# Editing a nanobody against an ASCH domain protein

The target is an ASCH domain-containing protein from Bacillota. The nanobody's site spans helices, strands and loops, mixing positively charged side chains with aliphatic and aromatic ones.

Target sequence: MIYKMKLLENEFNNIKHNGKILEVRLNDEKRKNIKSGDEIIFYKLPYMKEYIGVYVEQVYVFSSFLEVYTKFPKEYFGYSNISMEEIMKKIYTIYTKEQEKVKGVMVIKFRVESKSYQ

Starting nanobody: QVQLQESGGGLVQAGDSLRLSCAASGRTDLVGAMGWFRQAPGKEREFVAASDFNTDYADSVKGRFTISRNNAKNTVYLQMNSLKPEDTAVYYCVASNPFVVDVSRNPRDYAYWGQGTQVTVSS

Folding the sequences together gives this model.
Amino acid sequence: MIYKMKLLENEFNNIKHNGKILEVRLNDEKRKNIKSGDEIIFYKLPYMKEYIGVYVEQVYVFSSFLEVYTKFPKEYFGYSNISMEEIMKKIYTIYTKEQEKVKGVMVIKFRVESKSYQ
Amino acid sequence: QVQLQESGGGLVQAGDSLRLSCAASGRTDLVGAMGWFRQAPGKEREFVAASDFNTDYADSVKGRFTISRNNAKNTVYLQMNSLKPEDTAVYYCVASNPFVVDVSRNPRDYAYWGQGTQVTVSS
Repeated sequence: MIYKMKLLENEFNNIKHNGKILEVRLNDEKRKNIKSGDEIIFYKLPYMKEYIGVYVEQVYVFSSFLEVYTKFPKEYFGYSNISMEEIMKKIYTIYTKEQEKVKGVMVIKFRVESKSYQ
Repeated sequence: QVQLQESGGGLVQAGDSLRLSCAASGRTDLVGAMGWFRQAPGKEREFVAASDFNTDYADSVKGRFTISRNNAKNTVYLQMNSLKPEDTAVYYCVASNPFVVDVSRNPRDYAYWGQGTQVTVSS
């Protein structure tokens, strides 16, 4: 399967420049079928003219965002100088705690195989 | 953090066409799907059309209305052809969070709402 997803510019750039290999989303019905060997095309917001193709290596499911960012080194998300408190603040500007509780959280470990196409 | 501004509403006769526009401003990198709902007097809000990776239309407007987007301008358009009196409503521009579902017919999936623009179709 090939999935299309969007990334904020800084997250997109973290794939290109900062070693990001983990992406975090709600474990919603649209994404529950993503598995190892699937492909994702990440589009750079806001204009979606740049994109990166990746292969899914592994998918993990957690009950909370806090568990995710506690479990994995920050570098795998492309972060270096951001505190846990700052990460949680950013996450909850995008998602609500009710969404987290109802859906749970998924982590997609991926490997870049293709160049950005413009 | 995202503001939506509609324009293009008005009074027209049945059979006429009208084009609505909606521009997003503010944190436009937090805009996913964009679309339109409408509300006639005394009725609930009803899905009209939405655009993201996919495009969806309400059955009542399919073939008559066309949604389009200019992402560089953060603007969505609704071309409304063959208008009928039952199309009379306030039309609301809507936008969703880009990290959740694609287009949706559920108003709760849209975080951002415009003030609305009146469309009146006389017979």

All structures and binding outcomes here are computed, not measured. Numbering runs sequentially along each chain, not by an antibody scheme.

At the start, the binder's D29 in CDR1 rests on target L8. In CDR2, D52 forms a salt bridge with target K6, which binder F53 also touches. CDR3 meets the target through its own N97, P98 and F99. Each variant is made from, and compared with, the best design so far, called the reference.

## 1. F53Y and P98E

Do F53Y and P98E make this nanobody a weaker binder? Yes, it is predicted to be much weaker. In the reference, F53 lies against target K4, K6, Y43 and M48, and P98 against target L45. Both edits add polarity at packing positions, which may be costly, but the variant cannot be placed reliably and neither edit can be singled out.

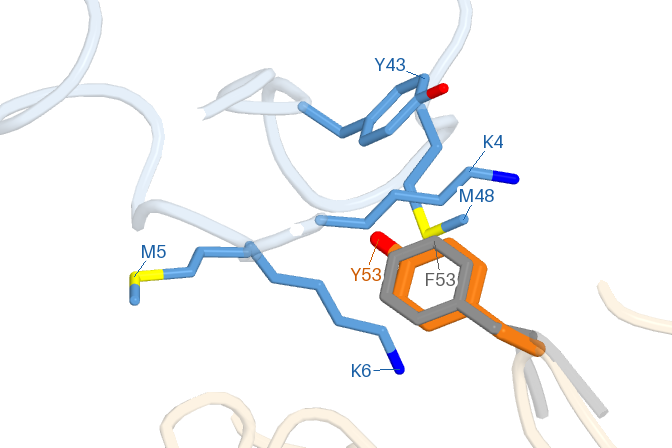
F53Y beside target K4, K6, Y43 and M48, with the old side chain gray, the new one orange and target residues blue. Here and below, any dashes link polar atoms that lie close in one sampled model; the discussion ignores those that don't recur across predictions.

## 2. T28F and L30V

Would T28F and L30V in CDR1 be a gain or a loss for binding? A predicted loss. F28 settles against target P46, which threonine only grazes, while the shorter V30 gives up leucine's light touch on target L8. Added packing in one place does not guarantee an overall gain.

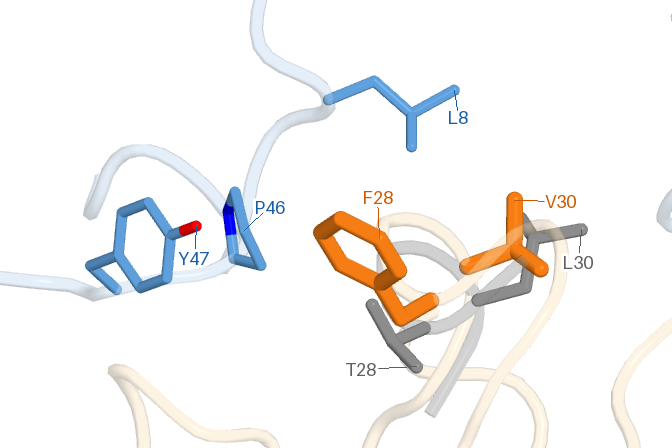
T28F and L30V near target L8, P46 and Y47.

## 3. F99Y and D102Y

Does the variant with F99Y and D102Y lose affinity? No, it gains predicted affinity and becomes the reference. Y99 keeps phenylalanine's contacts with target L8, I94 and Y95 and its backbone hydrogen bond to target R31. It trades target L45 for L7 and R25 and hydrogen bonds to the L8 backbone, plausibly through its new hydroxyl.

Also in CDR3, D102 only brushes target K30, whereas Y102 leans on it and hydrogen bonds to the backbone of target K4. Either edit could account for the gain.

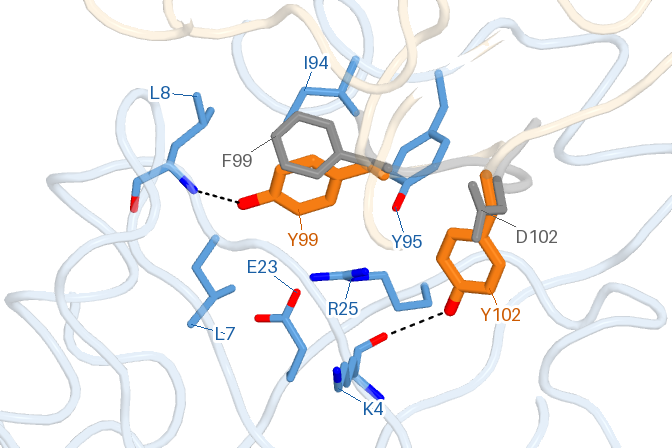
F99Y and D102Y among target K4, L7, L8, R25, I94 and Y95.

## 4. V100F

What is the binding verdict on V100F? Unfavorable: modelled binding is weaker. This CDR3 valine sits against target Y95, while phenylalanine meets target L26 instead. The ring may be too large for the spot that valine fills.

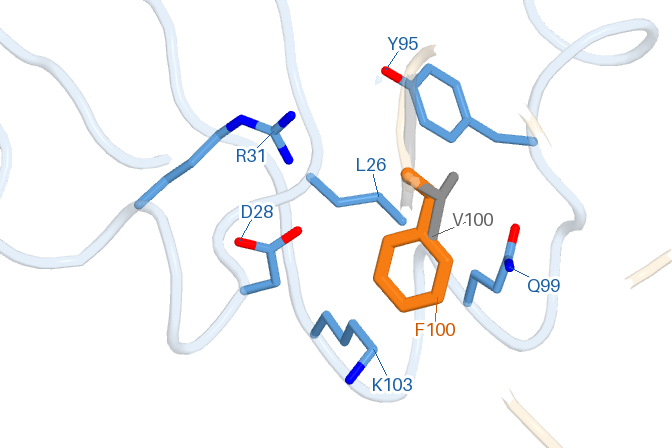
V100F with target L26, D28, R31 and Y95.

## 5. V101S and V103G

Might V101S and V103G weaken the binder? No, predicted binding is stronger, and both CDR3 edits join the reference. Neither valine has a lasting target contact; S101 just grazes target K30, and G103 gains none.

New contacts appear elsewhere: binder R27 hydrogen bonds to target T93, binder L30 reaches target I94, and framework N71 meets target Y47. Removing two branched side chains may let the loop relax and the nanobody seat differently.

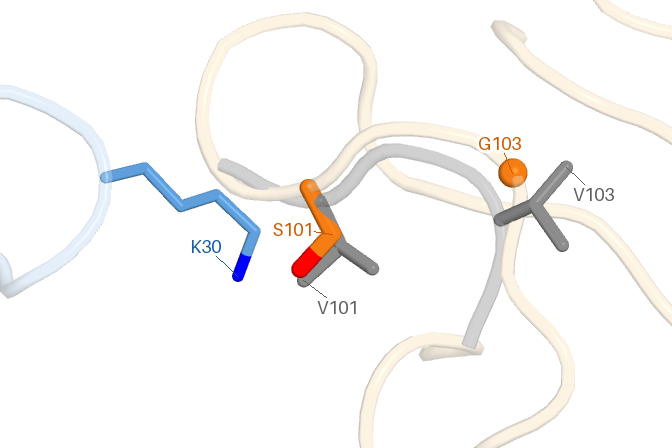
V101S and V103G with target K30.

## 6. P98Y

Would P98Y help or hurt binding? It is predicted to hurt badly. P98 nestles against target K6 and L45 in the reference, but the tyrosine variant has no dependable placement. Proline is compact and restricts the backbone, so a large aromatic replacement could crowd the site or unsettle CDR3.

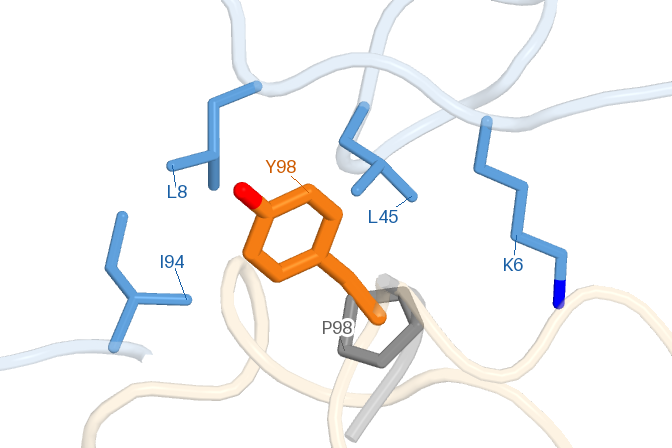
P98Y near target K6, L8, L45 and I94.

## 7. R27Q

Does the R27Q variant lose affinity? No, computed affinity is about the same, and the reference keeps R27. The hydrogen bond from this CDR1 arginine to target T93 gives way to a faint touch from glutamine, suggesting that the bond contributes little.

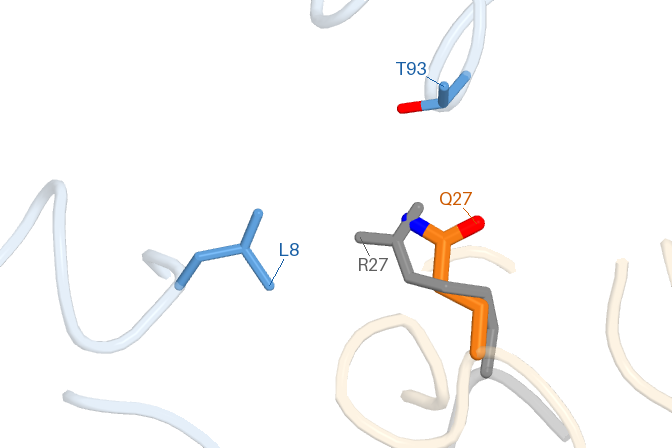
R27Q with target L8 and T93.

## 8. G32Q and N97L

What is the verdict on G32Q with N97L? Unfavorable: far weaker predicted binding. In the reference, G32 in CDR1 skims target K6, and N97 hydrogen bonds to the backbone of target I94. Leucine's side chain cannot make that bond, and glutamine needs more room than glycine. Either could matter, but the variant's position is too uncertain to tell.

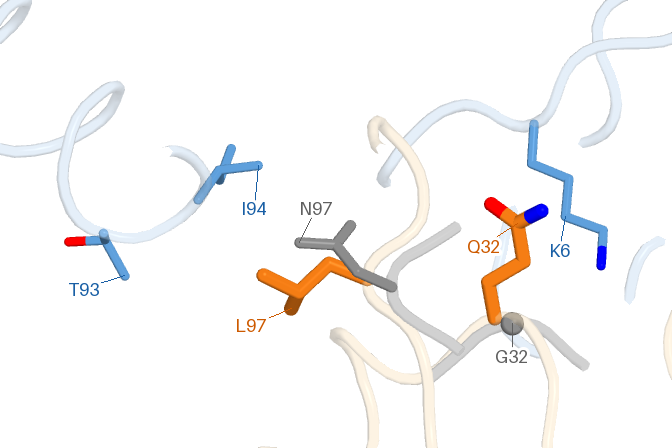
G32Q and N97L beside target K6, T93 and I94.

## 9. L30W and F53L

Do L30W and F53L make a weaker binder? Yes, a much weaker one in the prediction. W30 retains leucine's contacts with target L8 and I94. L53 keeps target K4, K6 and Y43 but exchanges M48 for M5.

Binder R27, D29 and N71 lose their contacts. Binder G32 and Y102 gain backbone hydrogen bonds, but binder R69 comes near target K6, pairing like charges. The interface seems to shift unfavorably, through either edit or both.

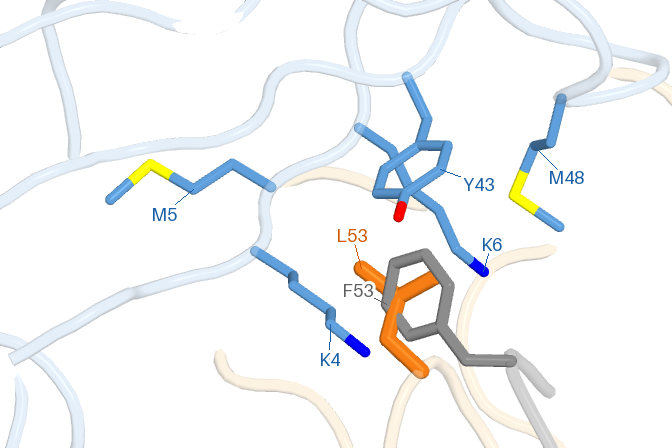
F53L among target K4, M5, K6, Y43 and M48.

## 10. Y99G

Would Y99G be a gain or a loss? A large predicted loss. Glycine preserves the backbone hydrogen bond to target R31 but loses the packing against target L7, L8, R25, I94 and Y95, along with the bond to L8. CDR1 also loses its hold on target L8 and T93. Despite some new contacts elsewhere, the result suggests that the tyrosine side chain anchors the interface.

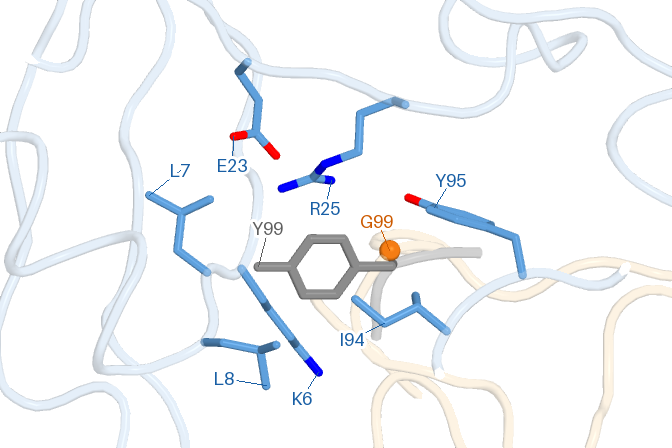
Y99G with target L7, L8, R25, I94 and Y95.

## 11. L30R and Y99A

Is affinity lost with L30R and Y99A? Yes, predicted affinity falls sharply. No trustworthy bound arrangement emerges. Alanine removes the apparent anchor, as glycine does, while arginine brings charge to where L30 meets the target's nonpolar L8 and I94. Their separate costs are unknown.

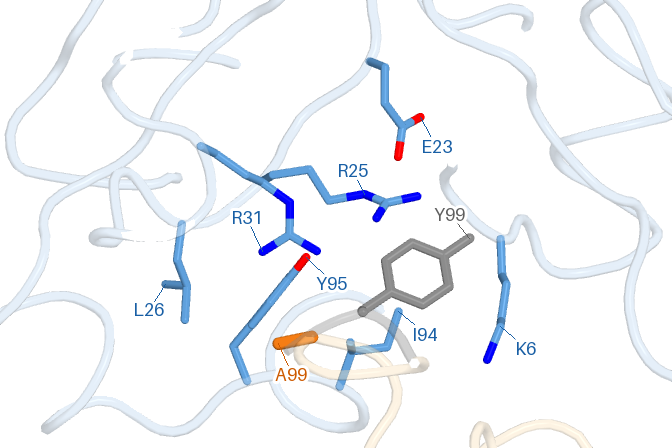
Y99A, with the variant laid onto the earlier design's pose, near target R25, R31, I94 and Y95.

## 12. Y102D

What is the binding verdict on Y102D? Favorable: predicted binding is stronger, and this variant becomes the reference. Y102 here rests on target K4 and hydrogen bonds to its backbone. Aspartate instead forms salt bridges with target K6 and K30, its negative charge apparently suiting these lysines.

This restores the starting residue, which originally only brushes target K30. The intervening CDR3 edits may position it better.

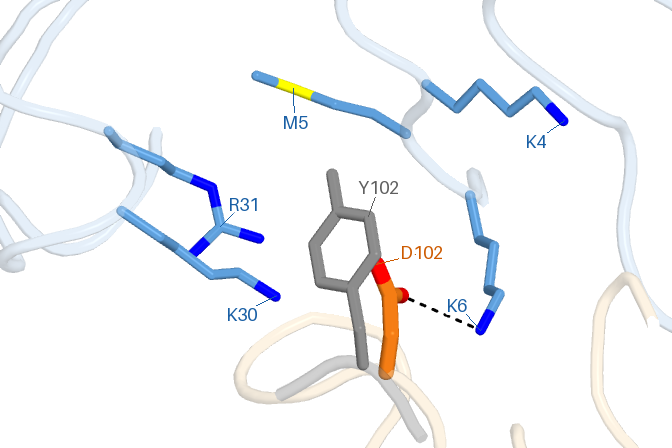
Y102D among target K4, K6, K30 and R31.

## 13. F53E

Does F53E weaken the binder? Yes, modelled binding is far weaker. Glutamate forms a salt bridge with target K4 and still touches M48, but loses the ring's packing against target K4, K6 and Y43. Lysines have long hydrocarbon stems, and here covering them and their neighbors seems worth more than pairing with a charged tip.

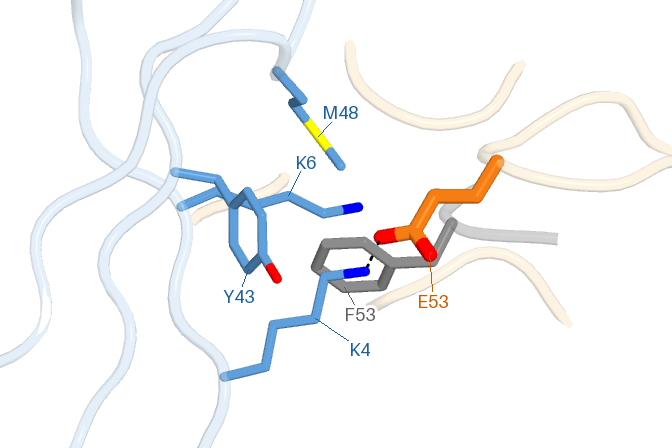
F53E beside target K4, K6, Y43 and M48.

## 14. F53E and P98V

Would F53E together with P98V be a gain or a loss? A large computed loss. E53 has only its salt bridge to target K4, and V98 keeps target L45 but loses K6. Binder L30 also parts from target L8, and binder N71 from target Y47. Since F53E alone is so costly, this says little about valine itself.

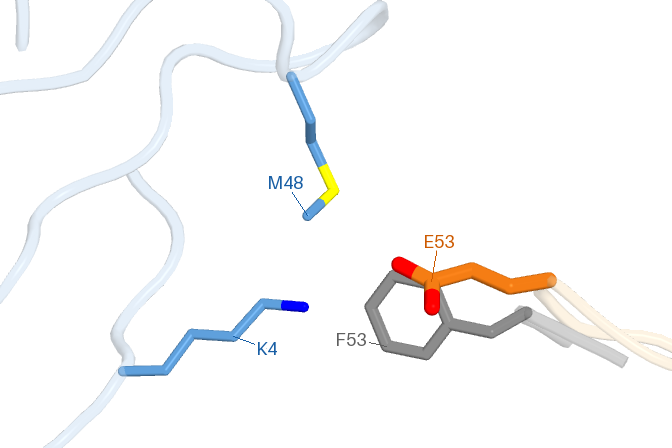
F53E, with the old binder laid onto the new pose, near target K4 and M48.

## 15. S101K and D102Y

Does the variant with S101K and D102Y lose affinity? Yes, it is predicted to lose a great deal. Tyrosine cannot form D102's salt bridges with target K6 and K30, and K101 adds positive charge where serine lightly touches those same lysines. Lost attraction and added repulsion are plausible causes, though the variant cannot be placed with confidence.

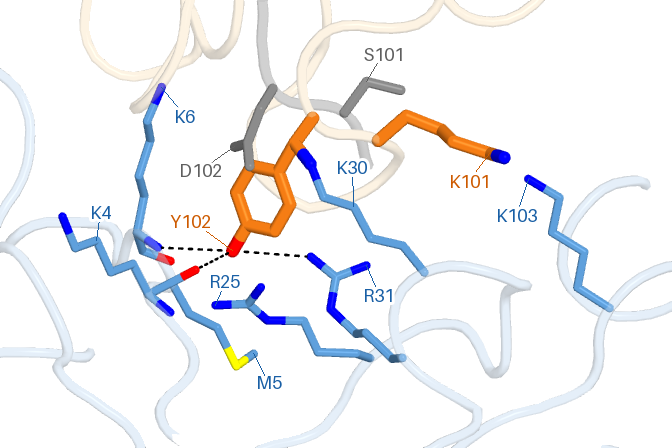
S101K and D102Y with target K4, K6, K30 and R31.

## What does this target want from a binder?

The best design is variant 12, which carries F99Y, V101S and V103G. It is predicted to bind far better than the start, with a confidently modelled interface.

Final nanobody: QVQLQESGGGLVQAGDSLRLSCAASGRTDLVGAMGWFRQAPGKEREFVAASDFNTDYADSVKGRFTISRNNAKNTVYLQMNSLKPEDTAVYYCVASNPYVSDGSRNPRDYAYWGQGTQVTVSS

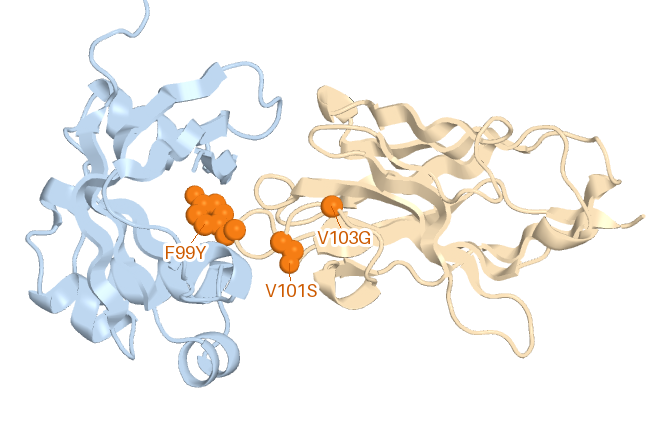
The whole final complex, with the target pale blue, the binder pale orange and side chains that differ from the start as orange spheres.

The predictions favor two aromatic anchors on the binder: tyrosine at 99, against target L7, L8, R25, I94 and Y95, and phenylalanine at 53, across target K4, K6, Y43 and M48. Beside Y99 they favor compact P98 and V100, with small residues at 101 and 103, tested only as a pair. In that loop, aspartate at 102 suits target K6 and K30. The best design also retains its own L30, G32, D52 and N97, none edited alone, while position 27 tolerates glutamine.

The predictions argue against stripping either anchor of its ring, putting bulky aromatics at 98 or 100, or adding positive charge at 101 while removing the acid at 102. They reward an acid near the target's lysines at 102, but not at 53, where it displaces broad packing.